Mutating a minibinder against prophage protein gp37

The target was the Mu-like prophage protein gp37 from Neisseriaceae, or possibly one domain of it. Its site was a sheet of strands carrying exposed hydrophobic side chains, bordered by a short helical stretch and by loops with several acidic residues. All structures and binding effects described here were computed rather than measured, and they may be mistaken.

Target sequence: MKPNLLMILPILKNRLAEMPEIAHVQGVQELAQLTGEREIQPLDGTVYVVFDGSQPLTSSNSRLKQKKKRLSFSVILAKQFYGAEDVPHEDEAVGELLYAICAKLQGWQPVNDKKLPITTQPFDEVQALEPIYFDNFALYPLRFETEILSNYSGD

Starting binder, 67 residues: MTEERKLIVALLIMVAAARADLRSEDGTGYYYRDEIIERAEDIFDNELDSMSDEEFKEFVEEFLNLL

This is the structural model for those sequences.
Amino acid sequence: MKPNLLMILPILKNRLAEMPEIAHVQGVQELAQLTGEREIQPLDGTVYVVFDGSQPLTSSNSRLKQKKKRLSFSVILAKQFYGAEDVPHEDEAVGELLYAICAKLQGWQPVNDKKLPITTQPFDEVQALEPIYFDNFALYPLRFETEILSNYSGD
Amino acid sequence: MTEERKLIVALLIMVAAARADLRSEDGTGYYYRDEIIERAEDIFDNELDSMSDEEFKEFVEEFLNLL
């Protein structure tokens, strides 16, 4: 199997999909296809996963074709609210789901099909952007980081 | 227009902002992300009702390619 900076994203999606509280898990790159399909995907209670980018870290031996990289992933909960009595920033059910997502991912180290780690560090929660509230829905972003060692020697 | 279009555009804005937050190099990356966000906000406010499904899909694809 060839190295792939995006190989963690499907594994993260599957990890979140194990949670029965999450209705759907989708990548952001798929949004254009979803808007054009005949069946409307439910957006309420959907978690969107995003690879936010990588940052190369300092290497102690540049003669090796290797680089440590910090990877960042956003996990964004979308929730719809259906009335004047809904208060998005005070919704305890949303708060419990956000906590459950953090509990599912904090300290988790993704593995390949052979149960071998594909990162050098487990997922660790970091500061995310603030929630965005609209009249009838809200987005609650979470962000996690991990670290990989990229080996450019290739086989 | 559905609430789904609004949610999708809001999500695209949030992703653009998250990527800009992670990377800063000479400040130029922030400027490009701001322009993308401003464009998406204008569409969110003014164009969603008039867009066909195909036009909206093309916008989403273009936005994702610019991220």
């Amino acid at each position: 199997m060839k190295p792939n900076l995006l190989m963690i994203l499907p594994i993260l999606k599957n990890r979140l999909a194990e949670m029965p509280e999450i209705a759907h898990v989708q990548g952001v790159q798929e949004l254009a296809q979803l808007t054009g399909e005949r069946e409307i995907q439910p957006l309420d209670g959907t978690v969107y996963v995003v690879f936010d980018g990588s940052q190369p870290l300092t290497s102690s031996n540049s003669r090796l074709k290797q680089k440590k990289k910090r990877l960042s992933f956003s996990v964004i909960l979308a929730k719809q609210f259906y009335g004047a009595e809904d208060v998005p920033h005070e919704d305890e059910a949303v708060g419990e789901l956000l906590y459950a997502i953090c509990a599912k991912l904090q300290g988790w180290q993704p593995v390949n099909d052979k149960k071998l780690p594909i990162t050098t560090q487990p997922f660790d929660e970091v500061q995310a952007l603030e929630p965005i509230y609209f009249d009838n829905f809200a987005l609650y972003p979470l962000r996690f980081e991990t670290e990989i060692l990229s080996n450019y020697s290739g086989d | 227009m559905t609430e789904e279009r609004k949610l999708i555009v809001a999500l695209l804005i949030m992703v653009a902002a998250a990527r800009a937050d992670l990377r800063s190099e000479d400040g130029t990356g922030y400027y490009y992300r701001d322009e993308i966000i401003e464009r998406a906000e204008d569409i969110f406010d003014n164009e969603l009702d008039s867009m066909s499904d195909e036009e909206f899909k093309e916008f989403v694809e273009e936005f994702l390619n610019l991220l």

The binder had three helices. The first lay across the sheet, with Leu7, Leu11, Met14 and Val15 facing target residues such as Tyr48, Val50, Ile76 and Leu139. The second placed Phe44 against target Phe134, and the third rested along the target's helical stretch. Each design was made from the best one so far, the incumbent, and compared with it.

For the variant combining A18Y and F56I, the predicted strength of binding shrank sharply. Binder Ala18 had hydrogen-bonded through its backbone to target Arg143, and binder Phe56 had rested against target Thr35. The mutant could not be placed reliably on the target. A tyrosine may have been too large where the helix ran so close to the sheet, but the loss of the Phe56 ring could also have mattered.

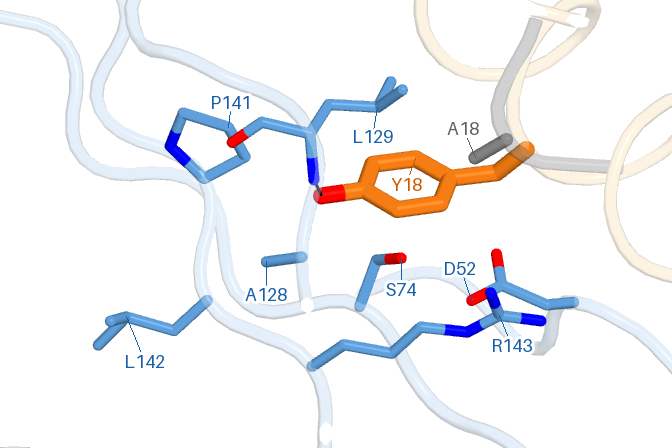
A18Y near target Asp52, Ser74, Leu129 and Arg143, with the old side chain in gray, the new one in orange and target residues in blue. The close-ups each come from a single predicted structure, whose polar contacts are dashed; the text goes by what most predictions agree on, which may be fewer bonds.

E3Q with L11S weakened predicted binding, and the position of the binder again became uncertain. Binder Glu3 had hydrogen-bonded to target Asn136, while binder Leu11 had sat among target Leu31, Tyr48, Ile76 and Leu139. Serine is small and polar, and probably covered that hydrophobic patch poorly, although its effect was not separated from that of E3Q.

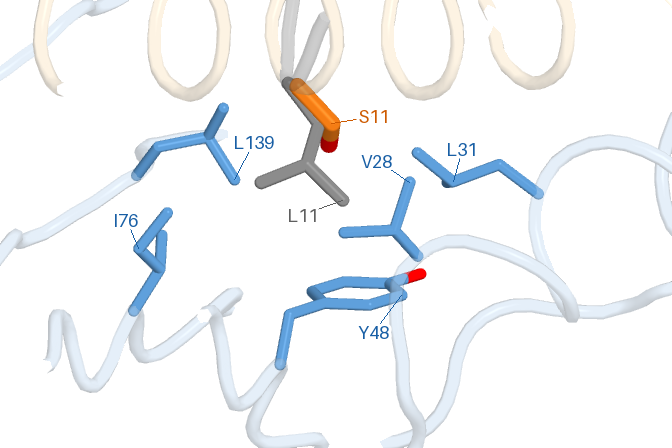
L11S among target Val28, Leu31, Tyr48, Ile76 and Leu139.

As far as modelled binding went, L64V was neutral. Leu64, in the binder's third helix, had touched target Gln29, whereas the shorter valine made no lasting contact. Nearby, binder Val60 traded target Leu31 for Thr35, and farther off binder Leu22 reached target Gln55. Such gains may have offset the loss. The starting design remained the incumbent.

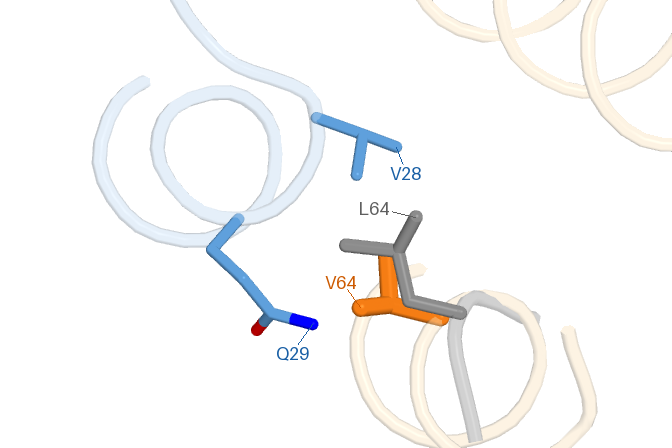
L64V beside target Val28 and Gln29.

For the A18R variant, the computed strength of binding fell. No dependable bound arrangement emerged to compare with the backbone hydrogen bond from binder Ala18 to target Arg143. Arginine would bring both bulk and a like charge close to that target residue. Since the tyrosine design had also suffered, lack of room was the simplest shared explanation.

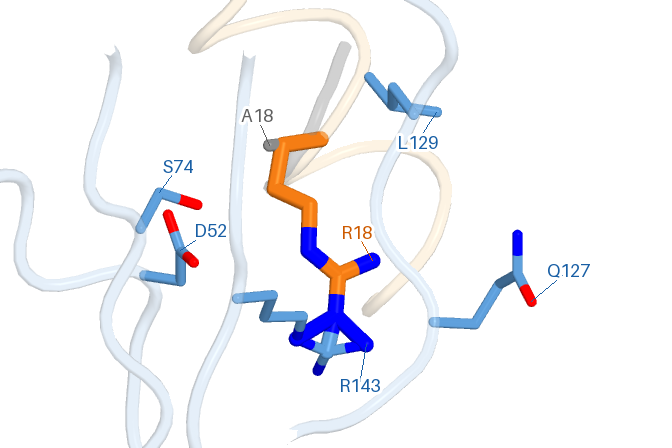
A18R near target Asp52, Ser74, Gln127, Leu129 and Arg143.

E61I had essentially no effect on predicted binding. Binder Glu61 had leaned on target Ala32, and isoleucine did the same, while binder Val60 picked up target Thr35. The contact with a small alanine seemed indifferent to whether its partner was charged or hydrophobic. The mutation was not kept.

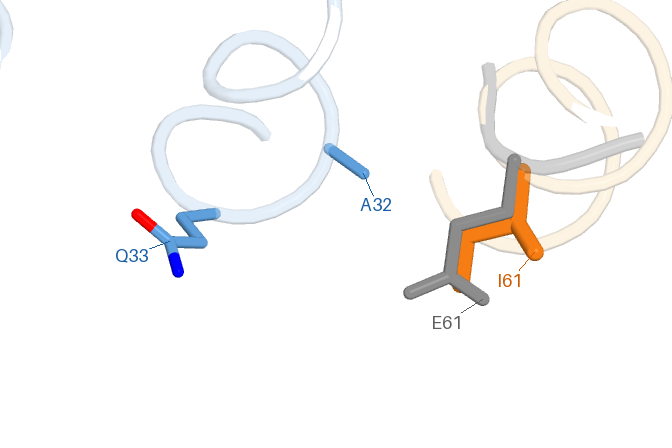
E61I beside target Ala32 and Gln33.

For expected binding to the target, L11V was beneficial. Valine kept the contacts that binder Leu11 had made with target Tyr48 and Leu139, but gave up those with Leu31 and Ile76. Lost contacts alone do not explain a gain. Possibly a compact side chain that was still hydrophobic let the first helix settle more comfortably on the sheet, which would also fit the poor showing of the serine design. L11V became the incumbent.

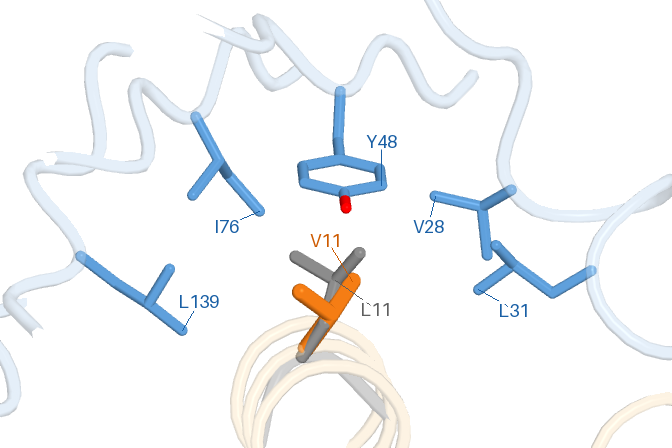
L11V among target Val28, Leu31, Tyr48, Ile76 and Leu139.

For the variant with A17L and K57G, the predicted strength of binding dropped. Binder residue 17 only grazed target Leu129, whether it was alanine or leucine. Binder Lys57 had lain against target Ala32, and glycine merely brushed Ala32 and Thr35. The salt bridge from binder Lys6 to target Asp135 also disappeared. Glycine removes a side chain and tends to loosen a helix, making it a plausible cause, but neither mutation was tested alone.

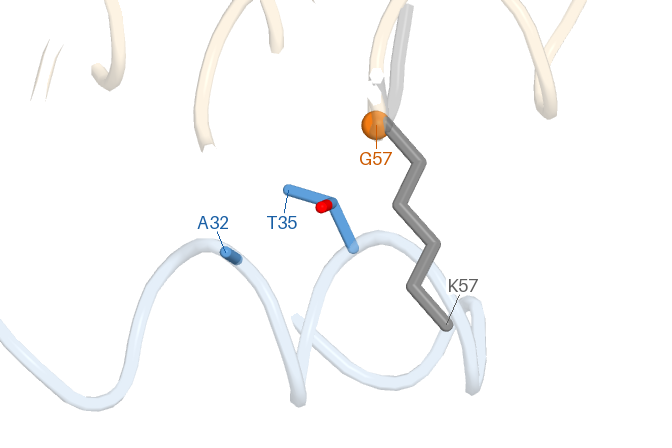
K57G beside target Ala32 and Thr35.

L64V, now made on the Val11 background, weakened modelled binding. Valine touched target Val28 and Gln29 just as leucine did in this incumbent, but binder Lys57 and Glu61 both came away from target Ala32. The shorter, branched side chain may have altered how the third helix sat. A mutation that had been neutral in one setting thus carried a cost in another.

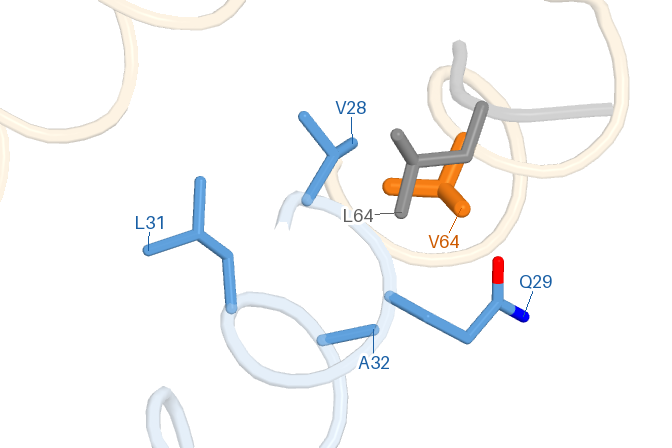
L64V near target Val28, Gln29, Leu31 and Ala32.

In terms of predicted binding, I8F was strongly detrimental. Binder Ile8 had fitted against Leu31 in the target's helical stretch, and with phenylalanine the complex had no well-defined arrangement. Both side chains are hydrophobic, so the likely problem was shape, with a broad, rigid ring in a space suited to an aliphatic group.

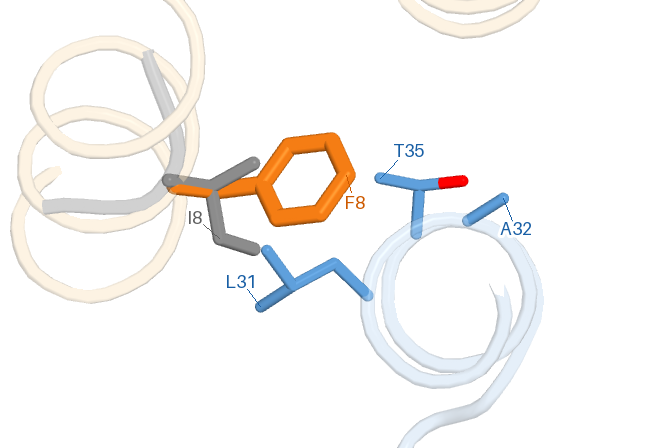
I8F near target Leu31, Ala32 and Thr35.

For the E3R variant, the expected strength of binding declined. In the incumbent, binder Glu3 hydrogen-bonded to target Gln80 and lay against Phe137. Arginine retained Phe137 but bonded to target Asn136 instead, and the neighbouring binder Glu4 lost touch with target Leu43. The new hydrogen bond apparently did not make up for this rearrangement at the start of the helix.

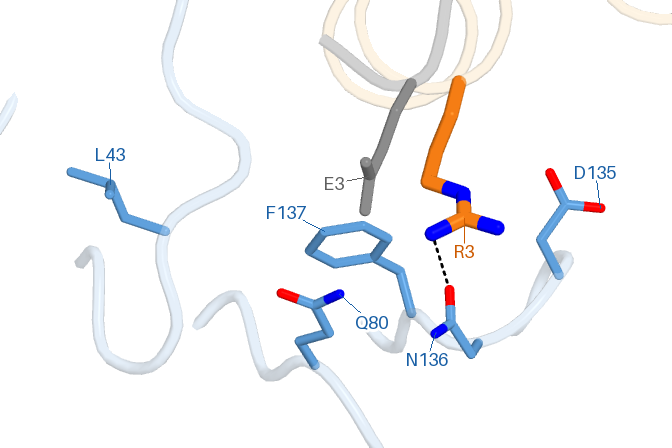
E3R among target Leu43, Gln80, Asp135, Asn136 and Phe137.

R19K with L22Y left predicted binding about unchanged. Binder Lys19 reproduced the arginine's hydrogen bond to the backbone of target Phe51 and its contact with Asp52. Binder Tyr22 kept the leucine's contacts with target Asp52, Gly53 and Ser72, spread onto Ser54 and Gln55, and hydrogen-bonded to the backbone at Gln55 and to Arg70. At the other end of the helix, however, the salt bridge from binder Lys6 to target Asp135 was lost, as was the contact of binder Glu4 with target Leu43. Gains and losses may have cancelled, and the incumbent stayed.

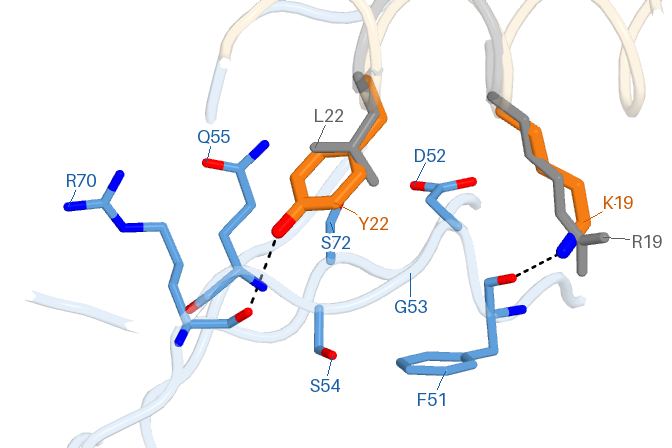
L22Y and R19K along target Phe51, Asp52, Gly53, Ser54, Gln55, Arg70 and Ser72.

As far as computed binding was concerned, E4R was highly beneficial. Binder Glu4 had simply touched target Leu43. Arginine kept that contact, lay along target Glu39, and hydrogen-bonded to the backbone of Glu39 and Gln41. Its long side chain can donate hydrogen bonds to backbone carbonyls, as glutamate cannot, and its positive charge probably suited this acidic loop. Binder Ile8 also gained target Thr35, and binder Leu12 gained target Leu31. The improvement came despite binder Asp53 approaching the like-charged target Glu37. E4R joined L11V in the incumbent.

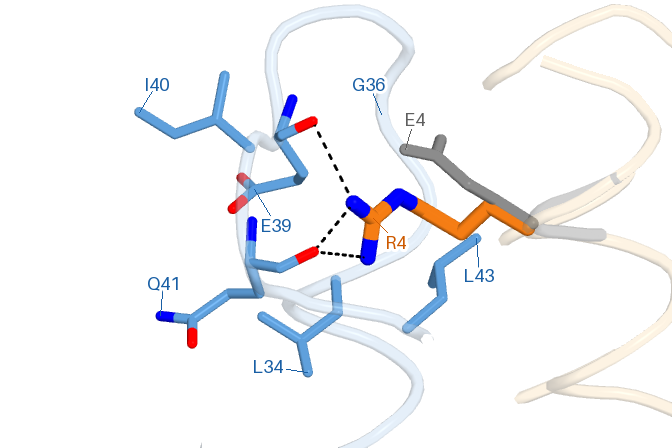
E4R beside target Leu34, Gly36, Glu39, Ile40, Gln41 and Leu43.

For the variant pairing M14F with F44H, the predicted strength of binding decreased. Binder Met14 had nestled among target Ile76, Pro131, Ile132, Leu139 and Pro141. Phenylalanine lost Pro131 and Leu139 and reached toward Leu129 and Glu130 instead. Binder His44 still met target Phe134, though with a more polar ring. Flexible methionine may have followed this uneven surface better, but either mutation could have been responsible.

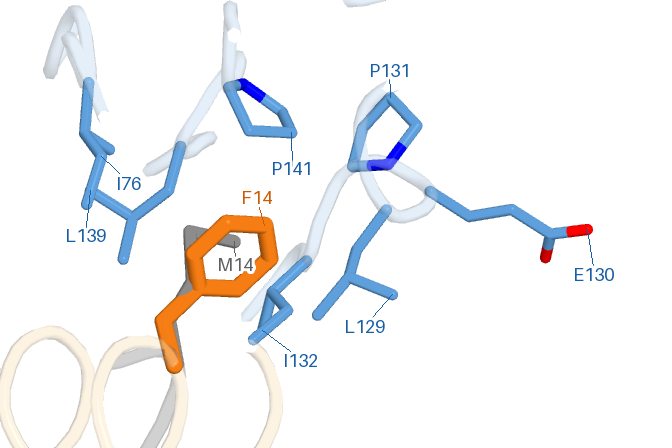
M14F among target Ile76, Leu129, Glu130, Pro131, Ile132, Leu139 and Pro141.

R19E with K57N greatly weakened modelled binding. Binder Glu19 lost the hydrogen bond to the backbone of target Phe51 and hardly reached Asp52. Binder Asn57 left target Ala32 and only skimmed Thr35, and binder Glu3 lost its hold on target Leu43, Gln80 and Phe137. Replacing a positive donor with an acid beside Asp52 was a likely source of harm, though this was also another unfavourable pair that shortened Lys57.

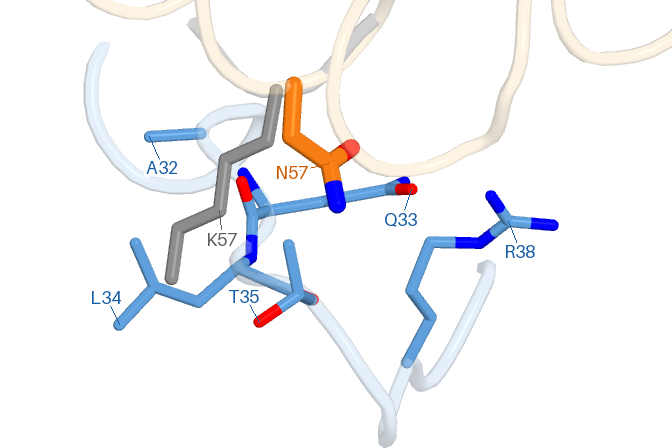
K57N near target Ala32, Gln33, Leu34, Thr35 and Arg38.

For predicted binding to the target, L22F together with R23Y was beneficial. In the incumbent, binder Leu22 touched only target Asp52, and binder Arg23 had no consistent partner. Phe22 left Asp52 and covered target Gly53, Ser54, Gln55, Arg70 and Ser72. Tyr23 lay over target Gly53 and hydrogen-bonded to the backbone of Ser54. Flat rings plausibly suited a strand surface left open by glycine and serine. Because the earlier design with Tyr22 had gained nothing overall, a ring at position 22 could not be assumed to suffice. Both mutations were carried forward.

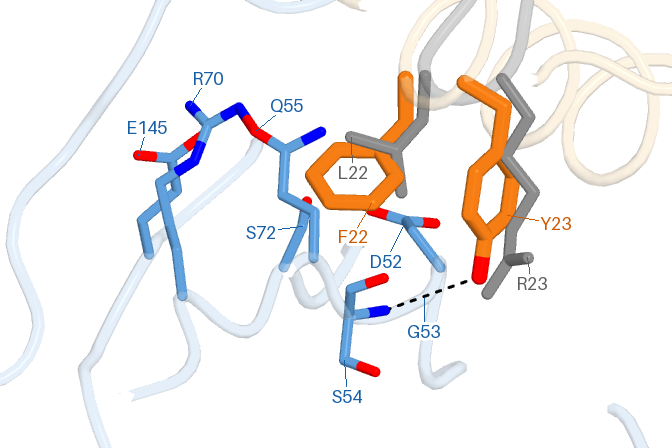
L22F and R23Y near target Asp52, Gly53, Ser54, Gln55, Arg70 and Ser72.

For the L7Y variant, the computed strength of binding diminished. Binder Leu7 had been surrounded by target Leu43, Ala78, Phe134, Phe137 and Leu139. Tyrosine added a hydrogen bond to target Tyr48 but lost Phe134 and Leu139. Binder Arg4 also lost its bond to the backbone of target Gln41, and binder Ile8 left target Leu31. The larger side chain seemed to disturb its neighbours more than the new bond could repay.

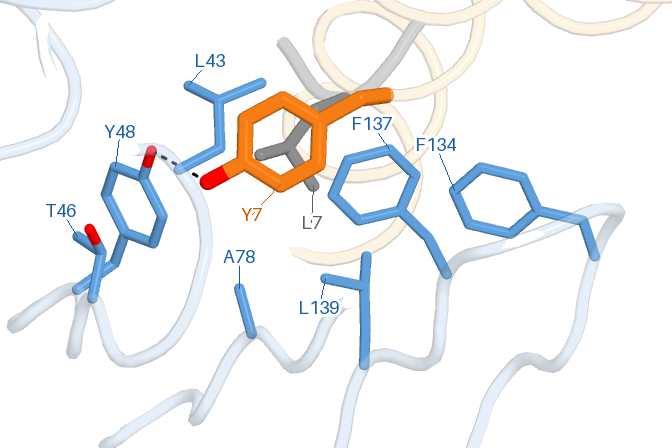
L7Y among target Leu43, Tyr48, Ala78, Phe134, Phe137 and Leu139.

A10G weakened expected binding. The methyl group of binder Ala10 had rested on target Phe134, while glycine made only a glancing contact with target Leu139. Binder Leu7 lost Phe134 as well. Removing even this small group probably left the target's ring less covered, and glycine may also have made the helix less stable.

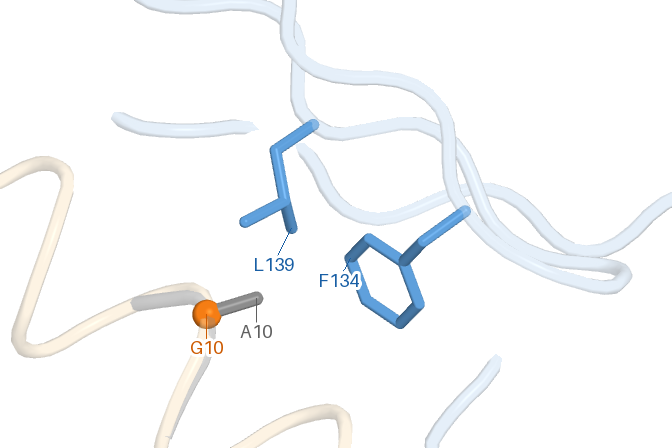
A10G beside target Phe134 and Leu139.

As far as predicted binding went, R19K alone was neutral. Binder Lys19 preserved the bond to the backbone of target Phe51 and the contact with Asp52, and added a hydrogen bond to that aspartate. Elsewhere, binder Arg4 lost its bond to the backbone of target Glu39. Either positive side chain appeared to serve at position 19, and the incumbent kept arginine.

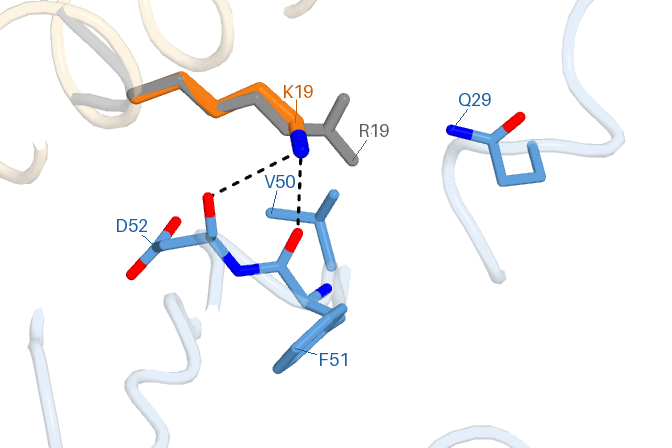
R19K near target Gln29, Val50, Phe51 and Asp52.

The best design overall carried E4R, L11V, L22F and R23Y. It was predicted to bind far better than the starting design, and its interface was modelled with confidence.

Final binder: MTERRKLIVAVLIMVAAARADFYSEDGTGYYYRDEIIERAEDIFDNELDSMSDEEFKEFVEEFLNLL

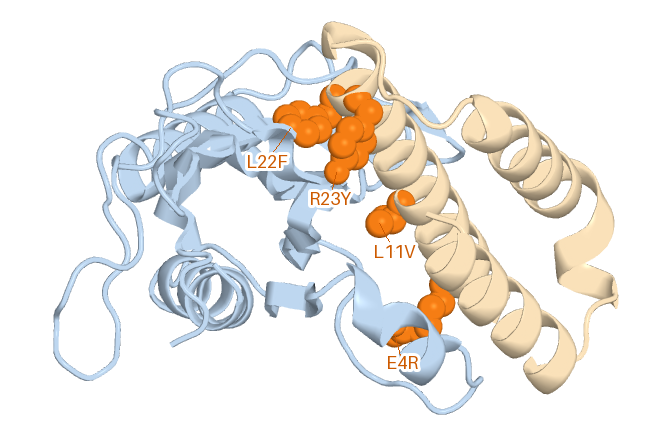
The whole final complex, with the target in pale blue, the binder in pale orange and the side chains that differ from the start as orange spheres.

The predictions favoured a binder whose first helix carried most of the interface, with closely fitting hydrophobic side chains at its centre. These were Leu7 by the target's Phe134 and Phe137, Ile8 against Leu31, Ala10 on Phe134, a compact Val11 over Tyr48 and Leu139, and Met14 by Ile76 and Pro141. Binder position 18 appeared to need a small residue next to target Arg143. Around this centre, the predictions favoured arginine at binder position 4 for the backbone of the target's acidic loop, glutamate at 3 near target Gln80, arginine or lysine at 19 by target Phe51 and Asp52, and the aromatic pair at 22 and 23 over the strand around target Gly53. On the third helix, position 61 tolerated isoleucine, while Leu64 and Lys57 seemed best retained.

The predictions argued against aromatic rings at binder positions 7 and 8, arginine at 3 or 18, and glycine at 10. With less certainty, because they came in pairs, they also disfavoured serine at 11, a ring at 14 or 18, an acid at 19 and short side chains at 57.